Scientist: The target is a STAS/SEC14 domain-containing protein from Noviherbaspirillum.

Target sequence: MLELYSDTSLDLFLDPDSRILHACWKGYQSMNTGTQGCAHIMDMMVAHGAYRILNDNTDVRGLWMGAAEWAAREWFPRLKEAGMERFAWIYSPAKFSQISADTAMVLLDPDELGVKVFHERETALAWLNKQD

Starting minibinder: SEKEEILQRMVDTAEWIELKEENPELEIAGNSPEYIKSLTPENPEVKELFRIVKEEVAKLKKEQAQ

In silico complex, binder last:
């Protein structure tokens, strides 16, 4: 995969074959790291025309309630308007990060936005690769 | 409903955070003991959890009353 961006909180890769954008989050998140990482995801989605996103929270820890609420209310509508087709959200095994992601899911409309929750990478990728 | 199930998990977590203040030996796997100790009422993320839960429970009650 092609590495597009990397910092202490987020790695972004493009799979050149499937054209899936991989957002691999790491560690404890905050409003600052969440909003900055989300901005990078949107920028790379548009720059590379990669509108199917694997959002992988497997290595995420802790509560990030403010970022989750902001993402649901502000970021997801803008991401959809910018062309996002499918967003596969792989949940962290850590309870507090699951609750944080759940906060976004309770506030947004998953079916309207094309957002779906997964617990395994293989099933998320299969869904992202399905033809319409 | 799936949203009601999500909201119940958020309520349970908020209640657990309150209980751990009374029972400091309680642990949740996947987080350091230092992080769990930081989940005080003054923690901004704890405040946001409590606020959002209160708001969404109130919305659900209004919908059920109609």
């Amino acid at each position: 995969m092609l590495e597009l961006y990397s910092d202490t909180s987020l790695d972004l890769f493009l799979d050149p074959d499937s054209r899936i954008l991989h957002a691999c989050w790491k560690g404890y998140q905050s409003m600052n790291t969440g909003t900055q990482g989300c901005a990078h995801i949107m920028d790379m989605m548009v720059a590379h025309g990669a509108y199917r996103i694997l959002n992988d929270n497997t290595d995420v820890r802790g509560l990030w309630m403010g970022a989750a609420e902001w993402a649901a209310r502000e970021w997801f509508p803008r991401l959809k308007e910018a062309g996002m087709e499918r967003f596969a959200w792989i949940y962290s095994p850590a309870k507090f990060s699951q609750i944080s992601a759940d906060t976004a899911m309770v506030l947004l409309d998953p079916d309207e936005l094309g957002v779906k929750v997964f617990h395994e990478r293989e099933t998320a990728l299969a869904w992202l690769n399905k033809q319409d | 409903s799936e949203k009601e199930e999500i909201l119940q998990r958020m309520v349970d977590t908020a209640e657990w955070i309150e209980l751990k203040e009374e029972n400091p030996e309680l642990e949740i796997a996947g987080n350091s003991p230092e992080y769990i100790k930081s989940l005080t009422p003054e923690n901004p993320e704890v405040k946001e959890l409590f606020r959002i839960v209160k708001e969404e429970v109130a919305k659900l009650k209004k919908e059920q009353a109609q």

Colleague: Every structure and every effect on binding here comes from computation, not experiment.

Scientist: What are the binder edits Arg9 to Ser, Gly30 to Glu and Glu45 to Ile likely to do to binding?

Colleague: Likely diminish it greatly. Arg9 in helix 1 forms a salt bridge with target Asp102, and the backbone of loop residue Gly30 hydrogen-bonds to target Arg61. Glu45 in helix 3 bonds to the target backbone at Met65 and Gly66, which an isoleucine side chain cannot do. The variant has no reliable pose, and no single edit can be blamed.

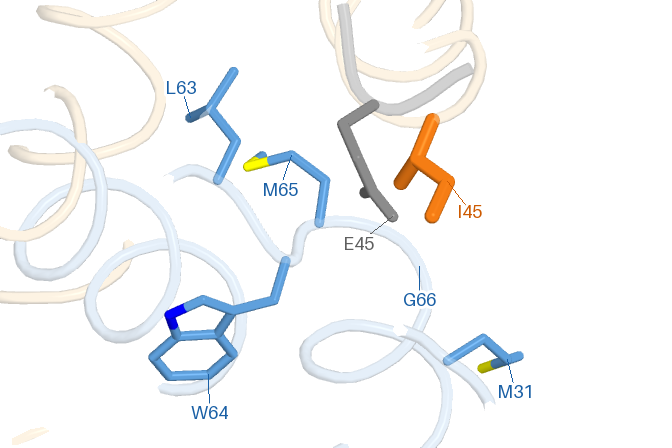
Binder Glu45 to Ile, overlaid on the earlier pose, with the old side chain gray, the new one orange, and target residues including Leu63, Trp64, Met65 and Gly66 blue. Dashes in these pictures mark polar contacts in a single prediction; the text counts only contacts that most of the models share.

Scientist: Would you expect Met10 to Glu with Leu39 to Arg to help this binder engage the target?

Colleague: No, they should hinder engagement severely. Met10 in helix 1 rests against target Thr103, and loop residue Leu39 against target Phe96. Both edits put charge where nonpolar side chains were packed, which may be why no dependable binding arrangement emerges.

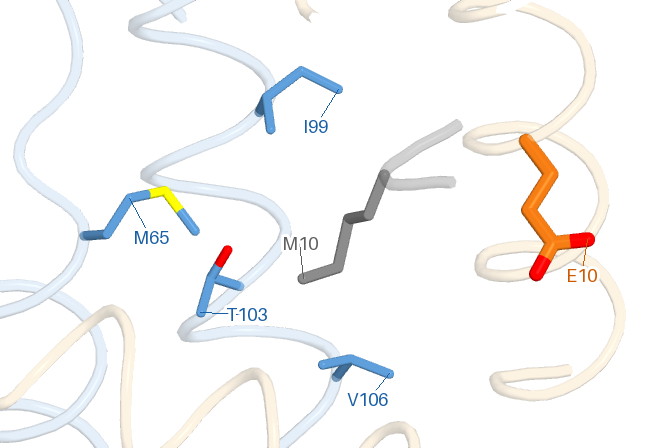
Binder Met10 to Glu, overlaid on the earlier pose near target Ile99, Thr103 and Val106.

Scientist: Tighter or looser binding after Ile6 to Val?

Colleague: Much looser, by prediction. Valine still touches target Asp102 and Val106 from helix 1, but binder Lys3 loses its hydrogen bonds to the target backbone at Val106 and Leu108. A shorter side chain may seat the helix differently, though the contacts don't fully explain so large a drop.

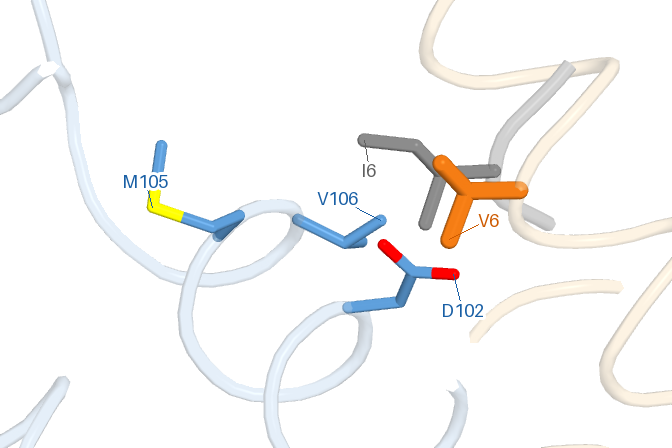
Binder Ile6 to Val beside target Asp102, Met105 and Val106.

Scientist: Is the interaction likely to be reinforced by Ile52 to Asn?

Colleague: No, likely undermined badly. Ile52 in helix 3 lies against target Glu69 and Thr103, and with asparagine the binder's placement becomes uncertain. The site probably needs nonpolar bulk, since an amide is costly to bury without hydrogen-bond partners.

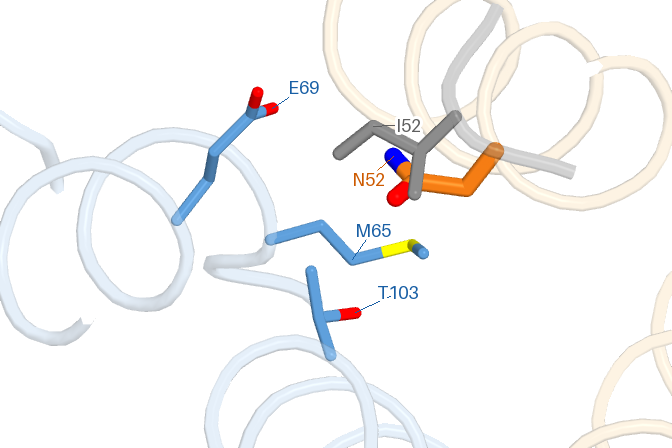
Binder Ile52 to Asn with target Met65, Glu69 and Thr103.

Scientist: Tell me whether Lys3 to Ile with Glu45 to Gln binds better or worse than the reference, still our starting design.

Colleague: Far worse, as modelled. Lys3 in helix 1 donates hydrogen bonds to the target backbone at Val106 and Leu108, while binder Glu45 accepts them from target Met65 and Gly66. Isoleucine has no side-chain donor, and glutamine is a weaker acceptor than glutamate. Either could matter, and there is no trustworthy pose to inspect.

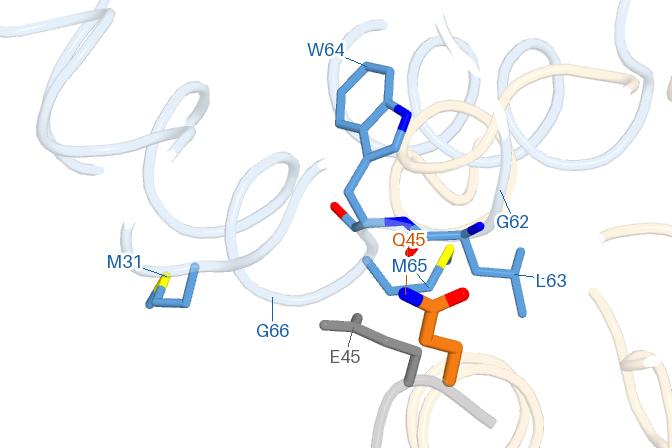
Binder Glu45 to Gln, superimposed on the earlier pose near target Leu63, Trp64, Met65 and Gly66.

Scientist: What's Glu56 to Asp likely to do to binding?

Colleague: Likely diminish it sharply. Glu56 in helix 3 reaches target Leu107, whereas aspartate makes no lasting contact. Binder Ile52 also loses target Glu69 and Thr103, and binder Lys3 loses its bond to target Leu108. The charge is unchanged, so side-chain length seems to matter here.

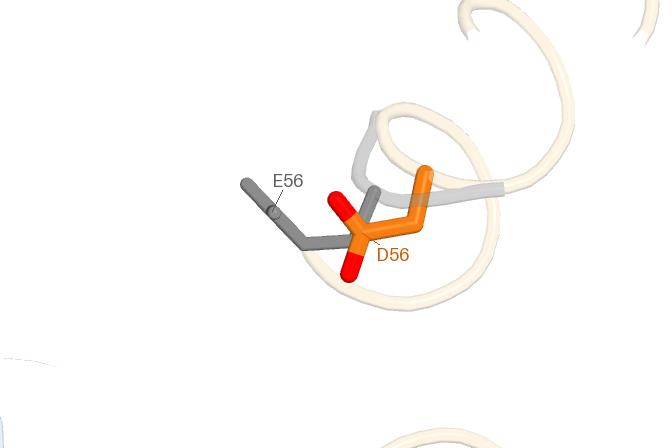
Binder Glu56 to Asp, with the old binder overlaid on the new pose and no target residue near enough to draw.

Scientist: Would you expect Ile6 to Arg with Leu49 to Phe to help engagement?

Colleague: Yes, they should help, and this variant becomes the reference. Arg6 keeps isoleucine's packing against target Asp102 and Val106, reaches Met105 and adds a salt bridge to Asp102. In helix 3, Phe49 keeps leucine's contact with target Met65 and extends to Ile99. Binder Tyr35 gains target Phe96, and binder Glu56 gains target Val106. These gains apparently outweigh the loss of binder Lys3's hydrogen bonds, though this variant alone can't divide the credit.

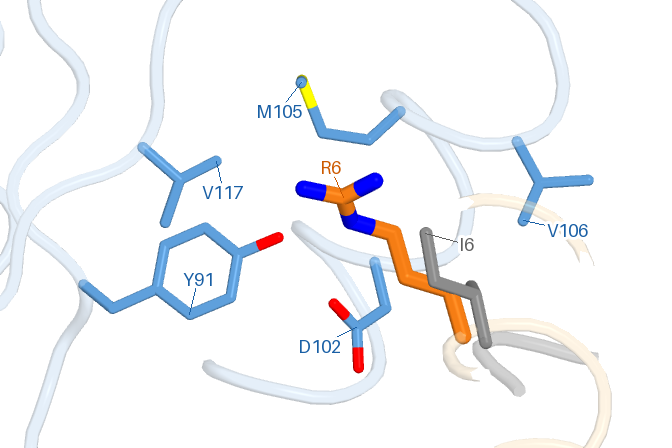
Binder Ile6 to Arg among target Asp102, Met105 and Val106.

Scientist: Tighter or looser after Thr13 to Leu?

Colleague: Neither, really, in the prediction. From helix 1, leucine meets target Phe96 and Ile99 just as threonine does, while binder Trp16 loses touch with Phe96. The extra nonpolar bulk may merely trade one patch of packing for another. The reference keeps threonine.

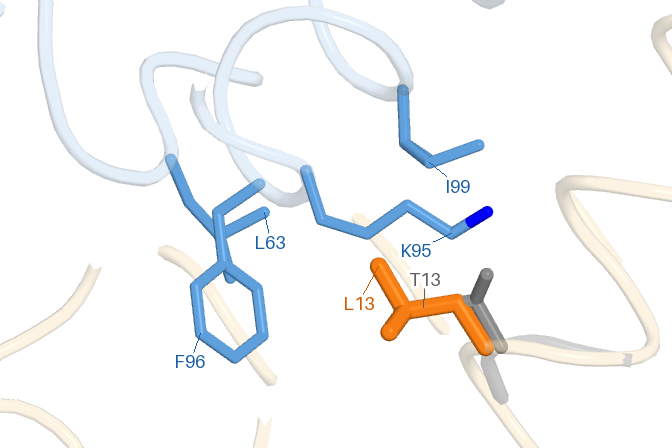
Binder Thr13 to Leu beside target Lys95, Phe96 and Ile99.

Scientist: Is the interaction likely to be reinforced by Arg9 to Glu, Thr13 to Met and Glu45 to Asn?

Colleague: No, likely undermined heavily. Glu9 replaces the salt bridge to target Asp102 with a like charge. Met13 adds target Lys95 to its packing. Asn45 bonds to the target backbone at Leu63 and Met65 but gives up Gly66 and the packing on Trp64. Repulsion at binder position 9 and shorter reach at 45 are both plausible causes.

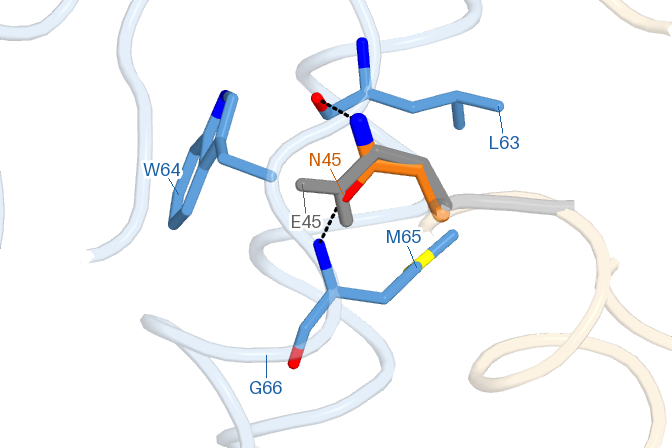
Binder Glu45 to Asn with target Leu63, Trp64, Met65 and Gly66.

Scientist: Does Thr13 to Val with Ile17 to Phe leave binding better or worse than the reference?

Colleague: Neither; predicted binding looks about equal, so the pair isn't kept. Val13 adds target Lys95 to Phe96 and Ile99. Phe17, a turn along helix 1, touches target Phe96 as isoleucine does, and binder Met10 exchanges target Val106 for Ile99. It looks like packing rearranged without net benefit.

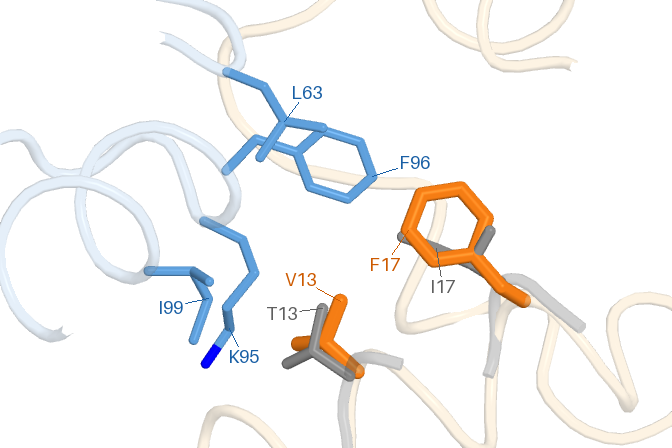
Binder Thr13 to Val and Ile17 to Phe near target Lys95, Phe96 and Ile99.

Scientist: What are Arg6 to Asn, Arg9 to Tyr and Met10 to Glu likely to do?

Colleague: Likely diminish binding drastically, with no convincing pose left. The arginines' salt bridges to target Asp102 can no longer form, and Met10, which covers target Asp102, Thr103 and Val106, becomes acidic. This face of helix 1 turns from positive to negative, probably a poor match for that aspartate.

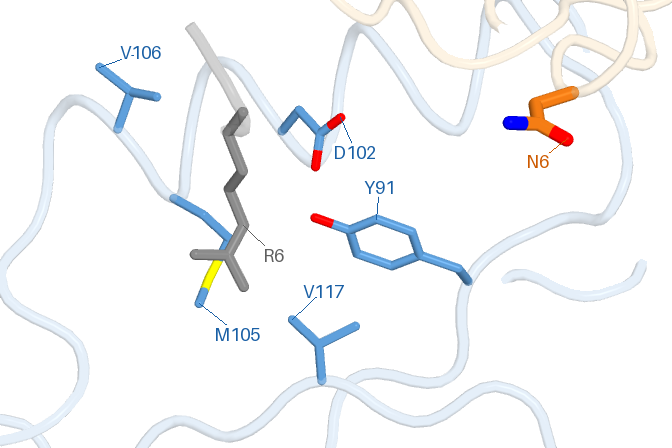
Binder Arg6 to Asn, overlaid on the earlier pose beside target Asp102, Met105 and Val106.

Scientist: Would you expect Arg6 to Asn, Thr13 to Met and Asn31 to Leu to help?

Colleague: No, they should hinder engagement greatly. In the reference, Arg6 pairs with target Asp102, while binder Thr13 and loop residue Asn31 touch target Phe96. Losing arginine's charge and reach is a reasonable suspect, but the variant can't be placed reliably and the other edits may contribute.

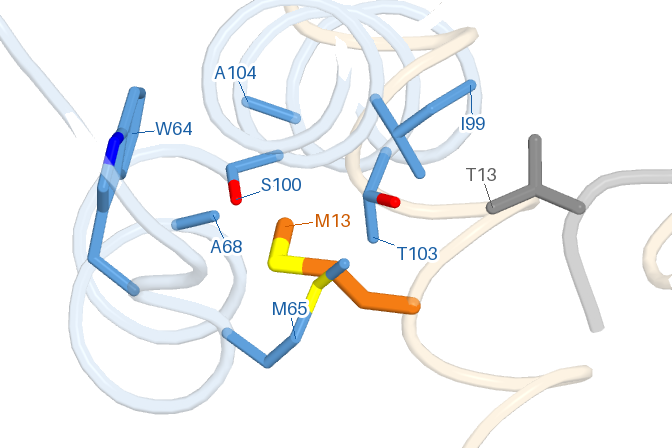
Binder Thr13 to Met, laid onto the earlier pose, with target Trp64, Met65, Ile99 and Thr103.

Scientist: Tighter or looser after Thr13 to Glu and Tyr35 to Arg?

Colleague: Predicted to be far looser. Tyr35 in helix 2 nestles against target Tyr28, Gly62 and Phe96 and hydrogen-bonds to the backbone of Leu63. Arginine may not reproduce that ring's fit, and binder Glu13 would bring charge to target Phe96 and Ile99. The new contacts are too uncertain to tell which matters more.

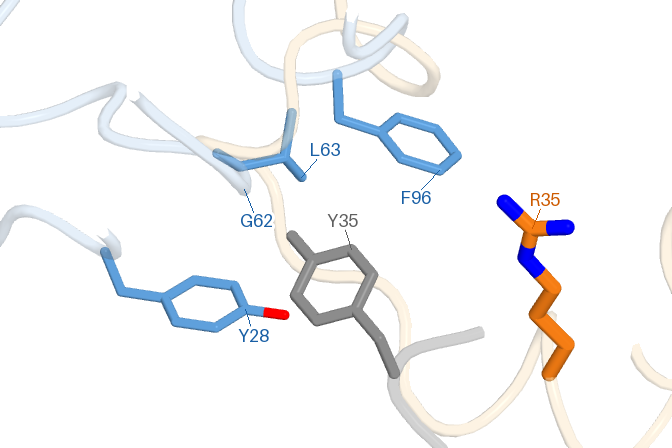
Binder Tyr35 to Arg, superimposed on the earlier pose among target Tyr28, Gly62, Leu63 and Phe96.

Scientist: Is the interaction likely to be reinforced by Phe49 to Ile?

Colleague: No, likely left as is, and Phe49 stays. Isoleucine retains target Met65 but no longer reaches Ile99. The ring therefore seems dispensable, which hints that binder Arg6 mattered more in the earlier pair of edits.

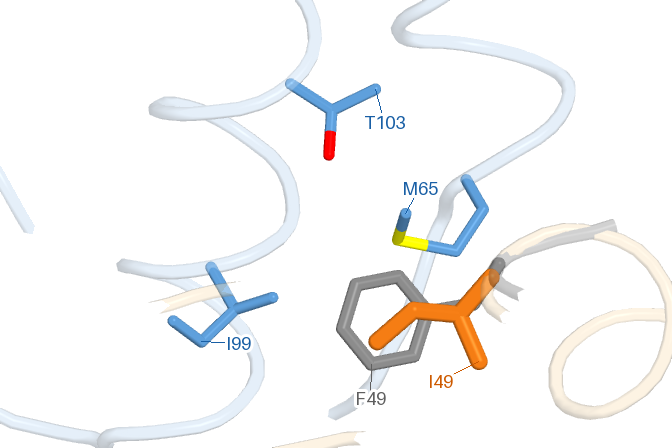
Binder Phe49 to Ile near target Met65, Ile99 and Thr103.

Scientist: Tell me whether Met10 to Arg with Glu56 to Met binds better or worse than the reference.

Colleague: Much worse, by computation, and without a credible pose. Met10 sits against target Asp102, Thr103 and Val106, and binder Glu56 against target Val106 and Leu107. Variants with either charge at binder position 10 fare badly, suggesting a nonpolar preference, though each carries other edits too.

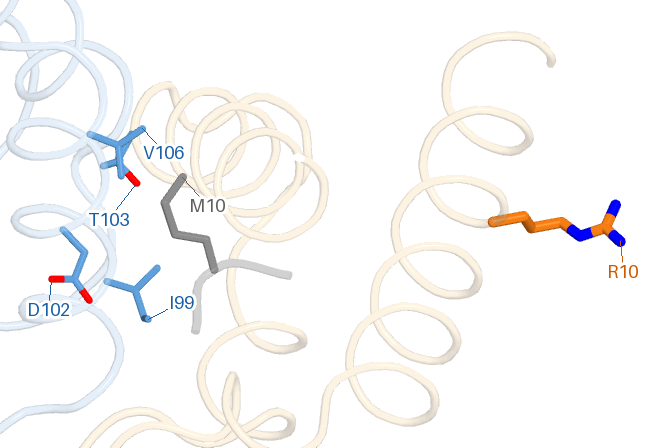
Binder Met10 to Arg, overlaid on the earlier pose by target Ile99, Asp102, Thr103 and Val106.

Scientist: What are Lys3 to Glu, Leu39 to Ile and Glu45 to Asp likely to do to binding?

Colleague: Likely diminish it severely. The first reverses a charge beside target Val106, the second moves a branch point beside target Phe96, and the third shortens the reach toward the target backbone at Met65 and Gly66. Even conservative swaps can spoil a close fit, but the pose is unresolved and the cause stays open.

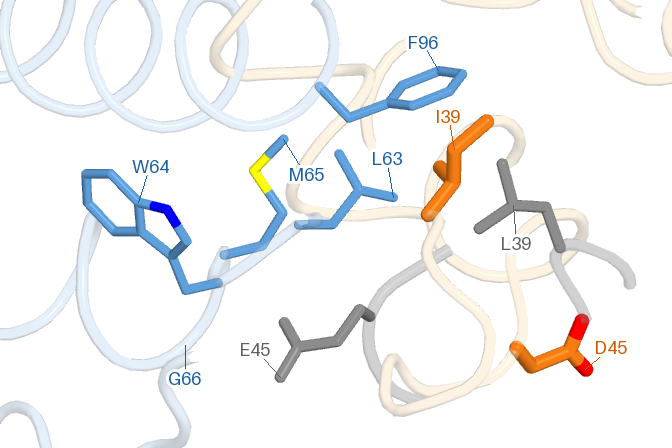
Binder Glu45 to Asp and Leu39 to Ile, laid onto the earlier pose with target Leu63, Met65, Gly66 and Phe96.

Scientist: Would you expect Glu48 to Thr to help this binder engage the target?

Colleague: Yes, it should help, and Thr48 joins the reference. Glu48 in helix 3 sits near the similarly negative target Glu69. Threonine removes that charge and settles against target Met65. Binder Ile52 also gains target Leu107, and binder Glu55 no longer lies close to target Glu69. Less repulsion and added packing probably both contribute.

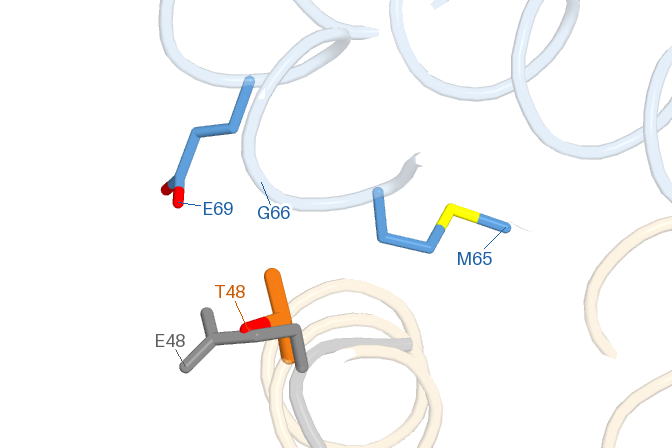
Binder Glu48 to Thr beside target Met65, Gly66 and Glu69.

Scientist: Tighter or looser after Leu7 to Gln and Leu39 to Met?

Colleague: Expected to be much looser. Leu7 in helix 1 only grazes target Val106, while binder Leu39 leans on target Phe96. Those contacts don't readily explain the size of the drop, and the variant has no well-defined placement. The leucines might also support the binder's own fold.

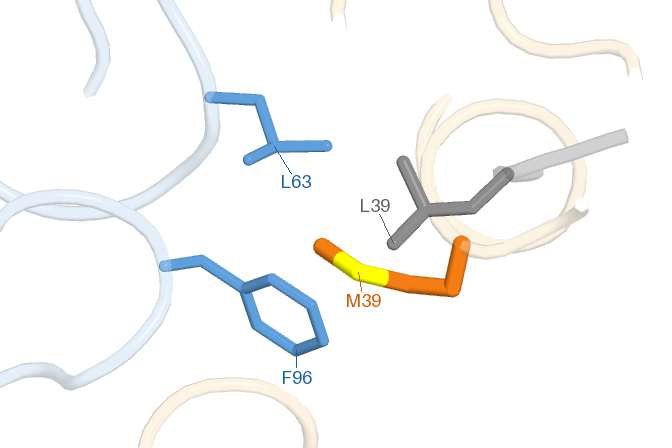
Binder Leu39 to Met with target Leu63 and Phe96.

Scientist: Is the interaction likely to be reinforced by Thr13 to Val, Glu27 to Thr and Asn31 to Glu?

Colleague: Yes, likely reinforced, and all three are kept. In the loop, Glu31 trades asparagine's hydrogen bond to target Tyr28 for bonds to the target backbone at Gly62 and Phe96, while still packing against Phe96. Binder Ala29 gains a backbone-to-backbone bond with target Lys95, which binder Val13 now touches too. Binder position 27 makes no persistent contact before or after. The loop's new bonds are a plausible explanation, but no edit is isolated.

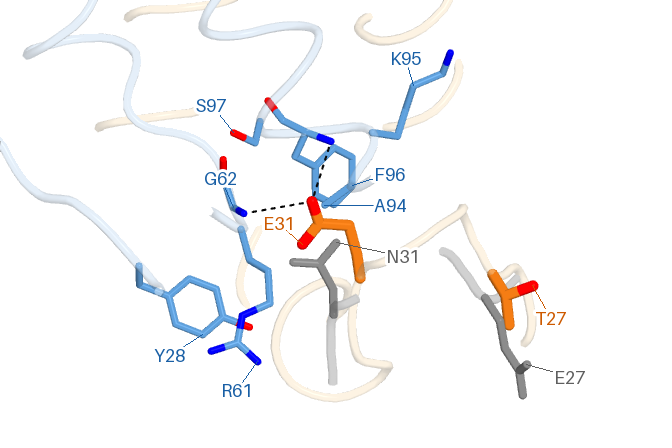
Binder Asn31 to Glu and Glu27 to Thr, with target Tyr28, Gly62, Lys95 and Phe96.

Scientist: Which design is best overall?

Colleague: That variant, which is predicted to bind far better than the start, with a confidently modelled interface. It carries Ile6 to Arg, Thr13 to Val, Glu27 to Thr, Asn31 to Glu, Glu48 to Thr and Leu49 to Phe.

Its sequence: SEKEERLQRMVDVAEWIELKEENPELTIAGESPEYIKSLTPENPEVKTFFRIVKEEVAKLKKEQAQ

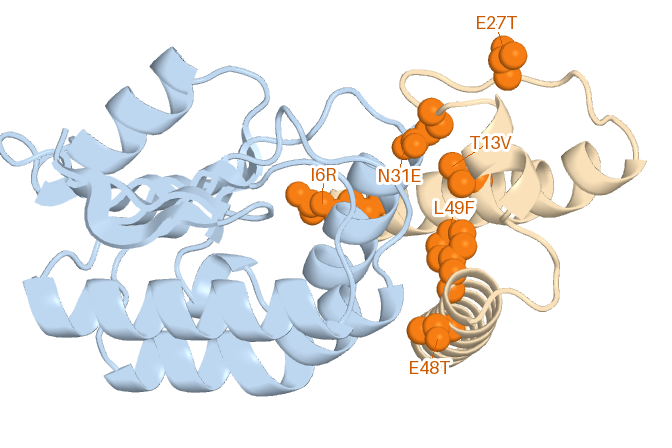
The whole final complex, with the target pale blue, the binder pale orange and side chains that differ from the start as orange spheres.

Scientist: So what does this target want from a binder?

Colleague: The predictions favor a largely nonpolar cradle around target Phe96, built from binder Val13, Trp16, Ile17, Ile28, Tyr35, Ile36 and Leu39. Alongside it, they favor long positive side chains at binder positions 6 and 9 for target Asp102, and glutamates at 31 and 45 that reach the target backbone. On the binder's helix 3, they favor neutral threonine at 48, near target Glu69, hydrophobic residues at 49 and 52, and glutamate's length at 56. Binder positions 13, 17 and 49 seem to tolerate other nonpolar side chains.

They disfavor shortening binder positions 6 or 56, making 52 polar, and placing acidic residues beside target Glu69. On the weaker evidence of combined edits, they also argue against acids near target Asp102, charge at binder position 10, and replacing binder Tyr35, Leu39 or Glu45, even where the substitute looks similar.